Changing a minibinder against a DUF4440 protein

The target is a DUF4440 domain-containing protein from Ktedonobacteraceae.

Target sequence: MAQFQSDSNEAKDIEDIQSLLKQLIGYWNNGDGQGYGTCFTEDADYVDVMGTHSKGAIAIAKLHQFLFTGPLKGSQLEGYREPRLEFLSPTVALLISGGASRLDGQEVASDDRQSINTTVFVKNNGQWLIRAFQNNRVTPFPGKPAGRPM

Starting binder sequence: PSYYRLPPPETRRRALAAARRAVREHGFTRDQSARVLDRVAGSDDERVAFLEHLLEAMRRRPDFTGDDLVDFIALAGEHGGPAALRWLRDDVF

Modelled complex:
């Protein structure tokens, strides 16, 4: 009984998390830093590719709005590569996924923009939001030359 | 004062070297950094080099946060010109 109920709720939770991730990508691709921040809990922890920590949805939104109106204007998130989603509890989920941002004017993200990220989701009052995110740029092996941009 | 004269090129180079040392040793306020970018750096290359040095020094601080990064991006956009934004796009993010 409880096992079957848990499985049914998990399918809905997967759909809700997938919907949240679609919203996240949409906000990035539309340059909407305020929208991007709404995907996070009020107290979320965000660690970007530089290793800079932003605490809370307001700080996350502000940083991304500056990025989207400045150096990352027109950039696009390419989809999730080999996502692995695991429920740690009925209200906590963990995602490991590859990804990349494509700069404006590129057809695909360059090799040096490939990332792997860890995302922790929490469910509060029936709503899933991102509680923690850490992005890690994939580092090439030493001595391997960077790919040429096209 | 508002009537500061622009220094000759060699004096600017020495002032940039001194500013980079001071950034490394003590850090710079936004106003100090803007003054270097506006009055001392004479080319896009010099502005980007200073910004790169400044960011590296800021990131070594254990209390560097996303709010500090926002302030840096704003400084670069307001005083570093299009070359600074291209550098941030291509080499930092």
């Amino acid at each position: 009984m409880a096992q079957f109920q848990s499985d049914s709720n998990e399918a809905k939770d997967i759909e809700d998390i997938q919907s949240l991730l679609k919203q996240l990508i949409g906000y990035w691709n539309n340059g909407d830093g305020q929208g991007y921040g709404t995907c996070f809990t009020e107290d979320a922890d965000y660690v970007d590719v530089m290793g800079t920590h932003s605490k809370g949805a307001i700080a996350i939104a502000k940083l991304h709005q500056f990025l989207f109106t400045g150096p990352l204007k027109g950039s696009q998130l390419e989809g999730y590569r080999e996502p692995r989603l695991e429920f740690l509890s009925p209200t906590v989920a963990l995602l490991i996924s590859g990804g990349a941002s494509r700069l404006d004017g590129q057809e695909v993200a360059s090799d040096d923009r490939q990332s792997i990220n860890t995302t922790v989701f929490v469910k509060n009052n029936g709503q899933w939001l991102i509680r923690a995110f850490q992005n890690n740029r994939v580092t090439p092996f030493p001595g391997k030359p960077a790919g040429r941009p096209m | 004062p508002s009537y500061y004269r622009l220094p000759p090129p060699e004096t600017r180079r020495r002032a940039l070297a001194a500013a980079r040392r001071a950034v490394r040793e003590h850090g710079f306020t936004r106003d100090q950094s803007a003054r270097v970018l506006d009055r001392v750096a004479g080319s896009d290359d010099e502005r980007v080099a200073f910004l790169e040095h400044l960011l590296e020094a800021m990131r070594r601080r254990p209390d560097f946060t996303g709010d500090d990064l926002v302030d840096f991006i704003a400084l670069a956009g307001e005083h570093g010109g299009p070359a600074a934004l291209r550098w941030l796009r291509d080499d930092v993010f």

All structures and effects described here come from computation, and none has been measured by experiment.

Round 1 tries Y4R in a loop near the binder's N-terminus, where the tyrosine has no lasting contact with the target. The change is predicted to be neutral. The arginine finds no partner either, which probably explains why the added charge matters so little. The starting sequence remains the working design.

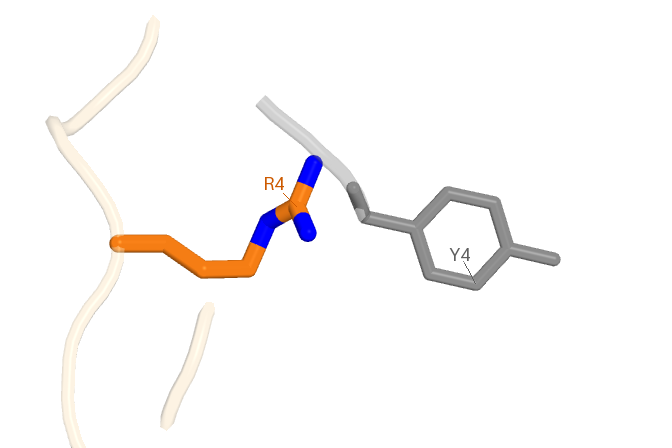
Y4R, with no target residue near enough to draw; close-ups show the old side chain in gray, the new one in orange and target residues in blue. In every panel, a dashed line is a polar contact in that particular model; the text follows the consensus of the predictions, so the two can differ.

Round 2 makes L88K in the binder's fifth helix, where the leucine rests against target P71. Predicted affinity is much lower, and the change is dropped. The variant cannot be placed on the target with confidence, so there are no new contacts to read. A proline ring offers a nonpolar surface, and a charged lysine is probably a poor substitute for the leucine that covers it.

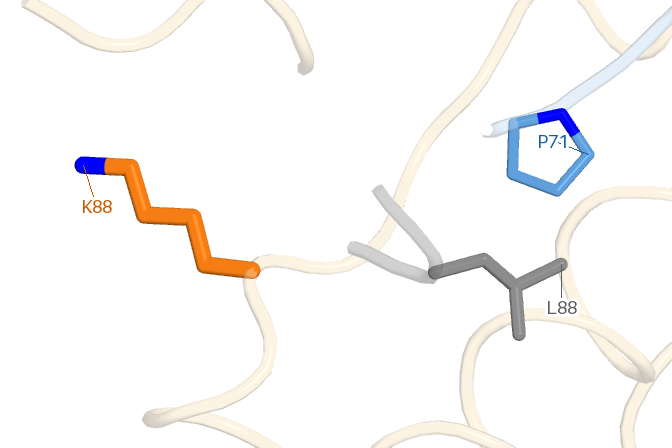
L88K beside target P71, with the variant laid onto the earlier pose.

Round 3 introduces E10P in the binder's first helix, at a glutamate that does not engage the target. The variant performs about the same in silico and is not kept. The proline also stays clear of the target. Proline often disrupts helices, but this one sits near the start of its helix, where it is usually easier to accommodate.

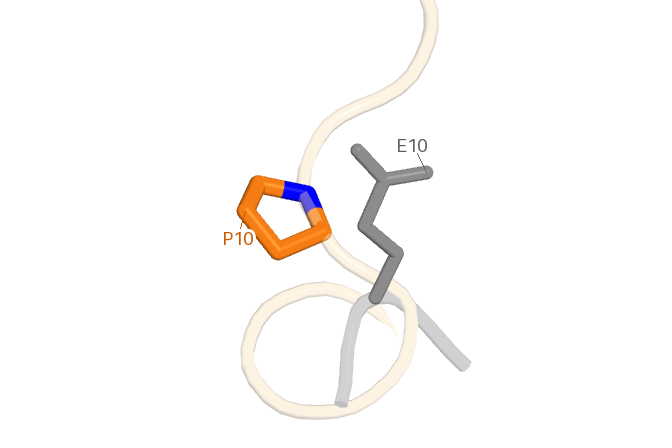
E10P, with no target residue close enough to show.

Round 4 combines H53F+F64Y. Binder H53, in the third helix, has no steady target contact, while binder F64 lies in a loop and packs against target T52. The pair is superior by the score and becomes the working design. F53 remains out of contact, whereas Y64 keeps the packing and adds a hydrogen bond to T52. Elsewhere, binder L69 loses its contact with target M50. A hydroxyl suits a threonine neighbor, which is partly polar and partly nonpolar, so the new bond is a plausible contributor. Because the changes arrive together, neither can take the credit alone.

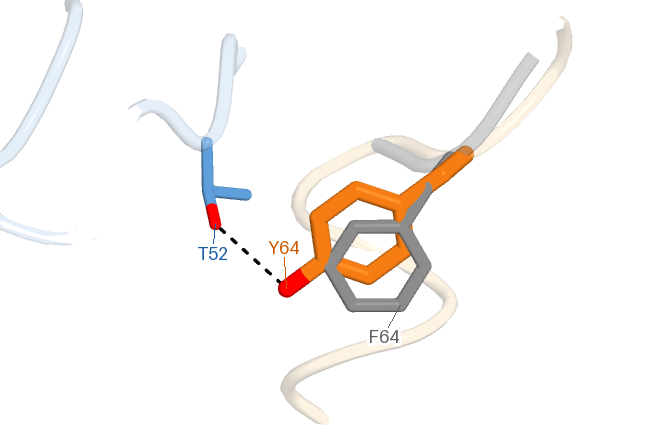
F64Y next to target T52.

Round 5 tests D90A+F93K. Binder D90 only grazes target L103. F93, the binder's last residue, packs against target M50, L67, P71 and L72, and its backbone forms hydrogen bonds with target R113 and R137. This variant underperforms badly in silico and is discarded. No reliable binding pose emerges. The likelier culprit is F93K, which puts a positive charge into a hydrophobic patch close to two arginines, although a cost from D90A cannot be excluded.

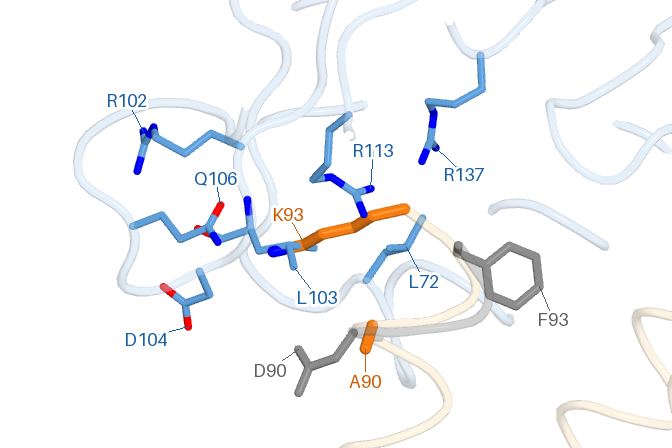
D90A+F93K laid onto the earlier pose, with target L72, L103, R113 and R137 among the residues drawn.

Round 6 makes Y64F+G66S. Binder Y64 packs and hydrogen bonds with target T52, and binder G66, in the fourth helix, forms a backbone-to-backbone hydrogen bond with target H53. Predicted affinity is essentially unchanged, so the working design stands. F64 now only brushes T52, and S66 lies against target S54 without the backbone bond. Binder D67 gains a salt bridge to target K62, L69 regains target M50, and the backbone of R89 bonds to target R113, while F93 loses target L72. These gains and losses may roughly cancel, so the result does not show that the lost bonds are worthless.

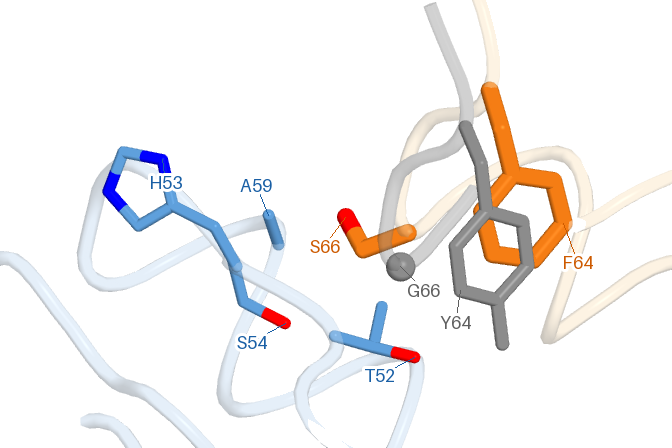
Y64F+G66S with target T52, H53, S54 and A59.

Round 7 tries R89I in the binder's fifth helix, where the arginine packs against target P71 and L103. The change is predicted to be strongly deleterious and is rejected. The modelled complex becomes too uncertain to interpret. Both partners are nonpolar, but arginine has a long, flexible stem that can cover such surfaces while its charged tip stays in water. Isoleucine, short and branched near the backbone, may lack that reach.

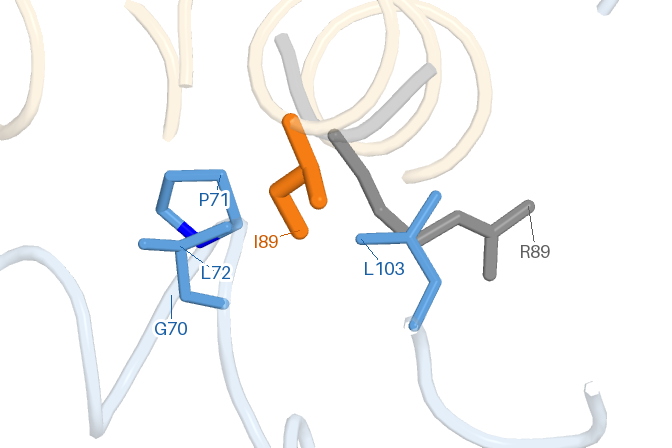
R89I laid onto the earlier pose, near target G70, P71, L72 and L103.

Round 8 makes Y64Q, replacing the binder tyrosine that packs and hydrogen bonds against target T52. By the score the variant is far inferior, and the tyrosine stays. No trustworthy pose is found. Glutamine can form hydrogen bonds but has no broad, rigid ring. Since designs with either phenylalanine or tyrosine here hold their pose, the aromatic ring appears to matter more than a polar group.

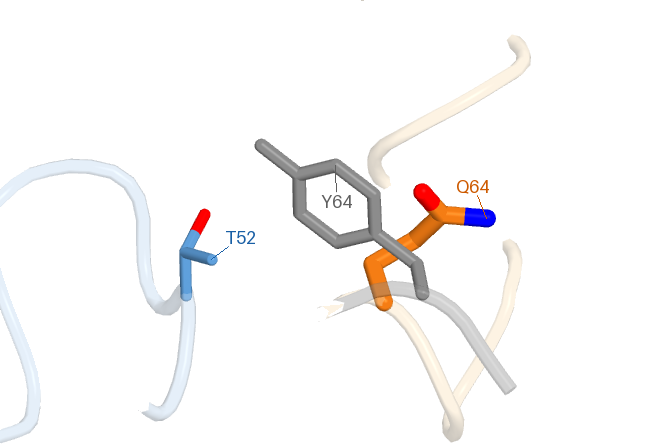
Y64Q beside target T52.

Round 9 pairs A74F+D91E. Binder A74, in the fourth helix, touches target F66, while binder D91 has no steady partner in the current model. Predicted affinity is far lower, so neither change is carried forward. The binder has no well-defined placement. Where alanine already reaches the target's ring, a phenylalanine may have too little room, but this round alone cannot separate the two changes.

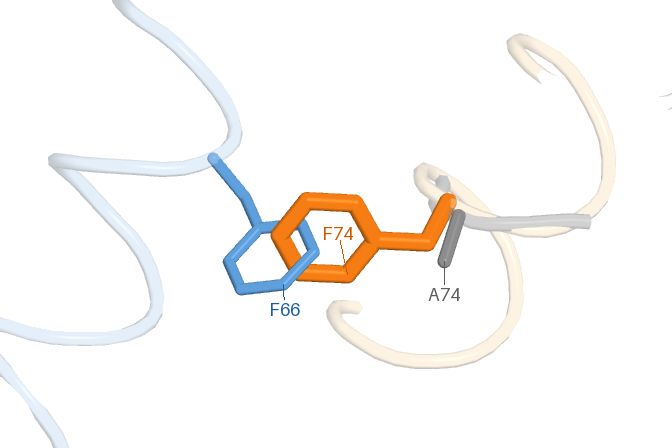
A74F near target F66, with the variant laid onto the earlier pose.

Round 10 tests T65N in the loop leading into the binder's fourth helix, where the threonine lightly touches target T52 and H53. The change is predicted to be beneficial and joins the working design. Asparagine makes the same faint contacts, so they do not explain the gain. It might favor a useful loop shape, but that is conjecture.

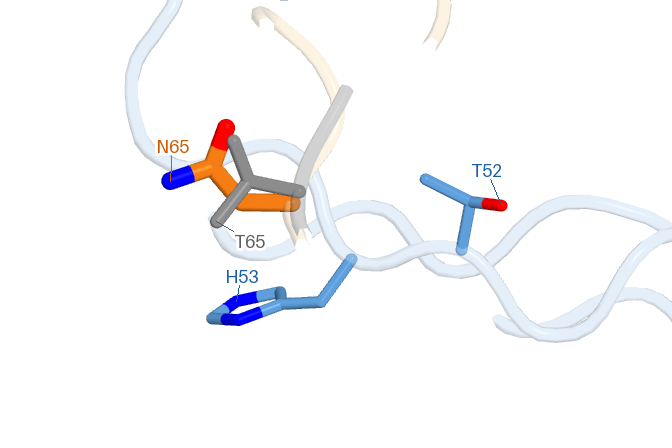
T65N beside target T52 and H53.

Round 11 makes Y3R in the binder's N-terminal loop, at a tyrosine with no persistent target contact. The variant is neither superior nor inferior by the score, and it is set aside. The arginine gains no contact. As in round 1, this end of the binder seems to have little bearing on the interface.

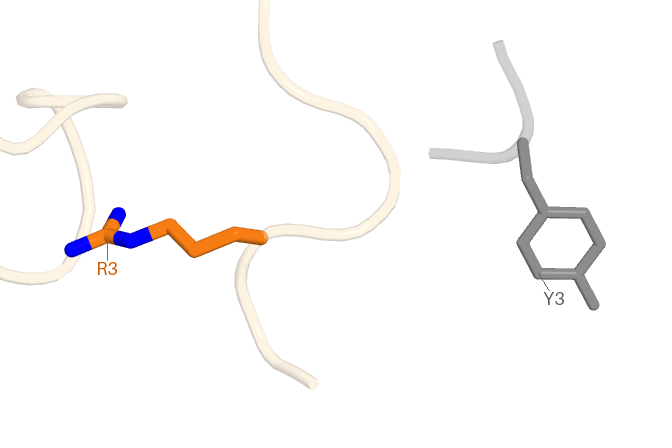
Y3R, with no target residue within drawing range.

Round 12 tries V92W near the end of the binder's fifth helix, where the valine packs against target M50. The tryptophan variant underperforms by a wide margin in silico, and valine is retained. The prediction no longer settles on a credible pose. Both residues are hydrophobic, so size is the probable problem: a double ring may not fit the space that valine fills.

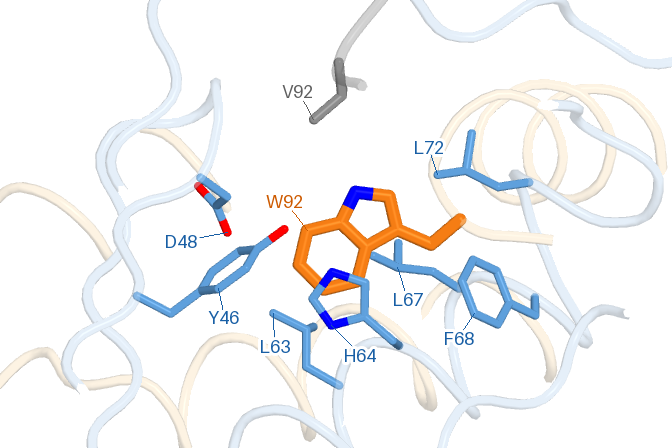
V92W laid onto the earlier pose, among target Y46, D48, L63, H64, L67, F68 and L72.

Round 13 combines L88Y+D90E. Binder L88 sits against target P71, and binder D90 just reaches target L103. Together the changes are predicted to be highly deleterious, and both are dropped. Y88 still packs on P71, but E90 has no steady contact, binder R89 loses target L103, and binder F93 loses target L72. The bulkier tyrosine may shift the helix enough to loosen its neighbors, though D90E could also contribute. Keeping one residue's contact does not guarantee that the surrounding interface survives.

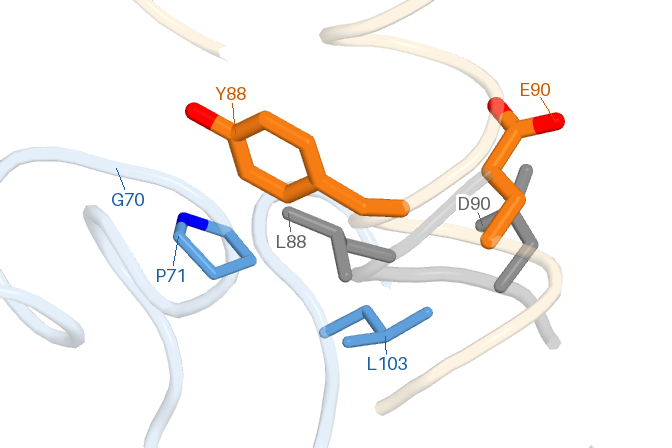
L88Y+D90E with target G70, P71 and L103.

Round 14 makes D91E on its own. In the model of the current working design, binder D91 packs against target R148 and forms a salt bridge with it. The predicted effect is neutral, and aspartate stays. E91 has no steady target contact, so the bridge, which was not a steady feature earlier, seems to be worth little. This also points to A74F as the main cause of the loss in round 9, although the working design has since acquired T65N.

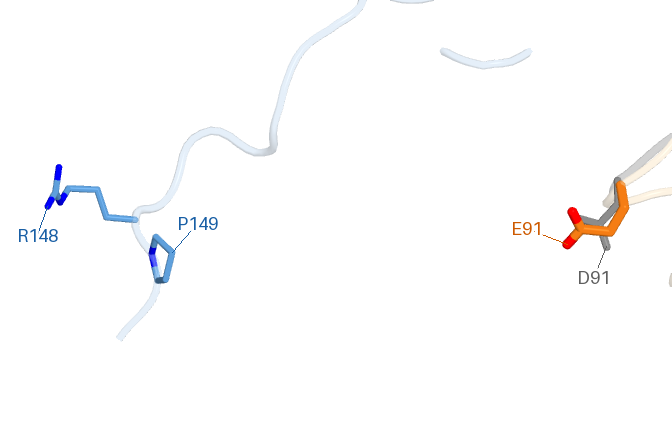
D91E near target R148 and P149.

Round 15 tests V70A in the binder's fourth helix, where the valine packs against target K62, L63 and F66. The variant outperforms the working design in silico and replaces it. Alanine keeps all of those partners, and neighboring binder D71 gains a salt bridge to K62, while F93 loses target L72. The smaller side chain may let the binder's helix settle closer to the target's. Alanine also favors helical structure more than valine does.

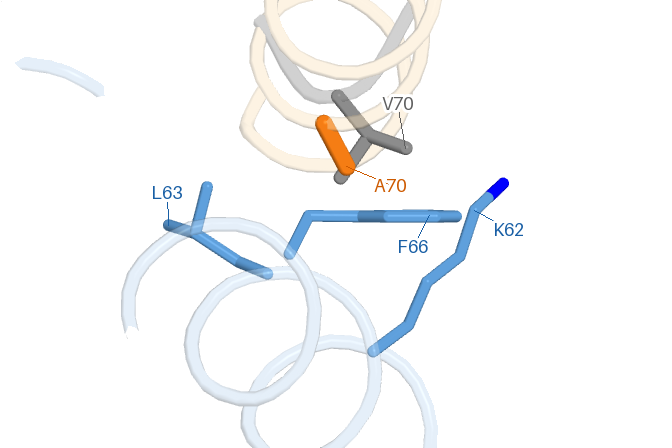
V70A against target K62, L63 and F66.

Round 16 makes A15G+D68S, in the binder's first and fourth helices, at residues with no steady target contact. Predicted affinity stays about level, and the pair is not adopted. Neither new residue engages the target, which is probably why the changes are tolerated.

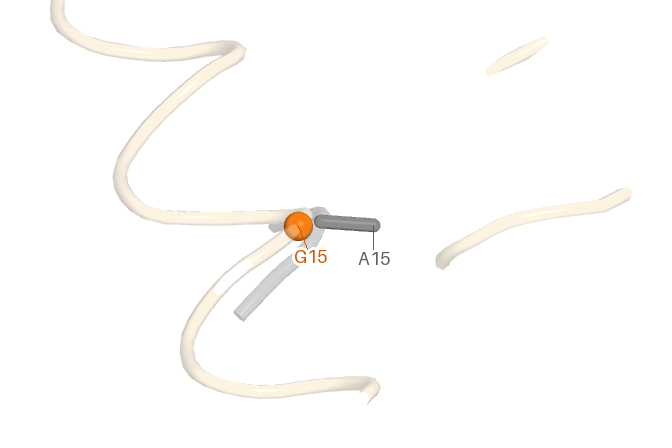
A15G, with no target residue near enough to appear.

The best design overall is the one from round 15, carrying H53F+F64Y+T65N+V70A. It is far superior to the starting binder by the score, and its interface is predicted with confidence.

Final binder sequence: PSYYRLPPPETRRRALAAARRAVREHGFTRDQSARVLDRVAGSDDERVAFLEFLLEAMRRRPDYNGDDLADFIALAGEHGGPAALRWLRDDVF

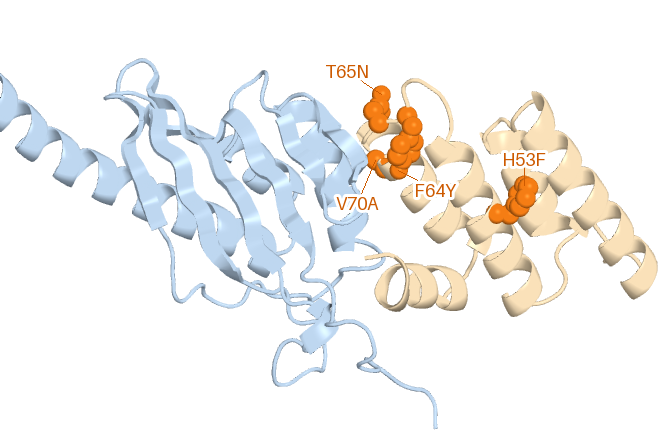
The whole final complex, with the target in pale blue, the binder in pale orange and side chains that differ from the start as orange spheres.

Against this target, the predictions favor closely fitted nonpolar contacts bordered by polar bonds. Along target M50 to H53, binder R59 bonds to the backbone of M50, and binder G66 pairs with the backbone of H53. Binder position 64 favors an aromatic ring against target T52, with tyrosine adding a hydrogen bond. Asparagine is preferred to threonine at position 65, for reasons the contacts leave open.

Facing the target helix that carries K62, L63, F66 and L67, the predictions favor alanine at binder position 70 and probably a small residue at 74. Binder L69 and I73 supply further hydrophobic packing, and D71 pairs with target K62, though none of these was changed directly. At the binder's C-terminal end, the favored arrangement is leucine at 88 on target P71, a long arginine at 89 across target P71 and L103, and a compact valine at 92 on target M50. Binder F93 covers target M50 and L67 while its backbone bonds to target R113 and R137.

The predictions argue against lysine at binder position 88, isoleucine at 89, tryptophan at 92 and loss of the ring at 64. Lysine at 93 and large rings at 74 or 88 also look unfavorable, though each was tested only alongside another change. The changes tried in the binder's N-terminal loop and first helix make little predicted difference.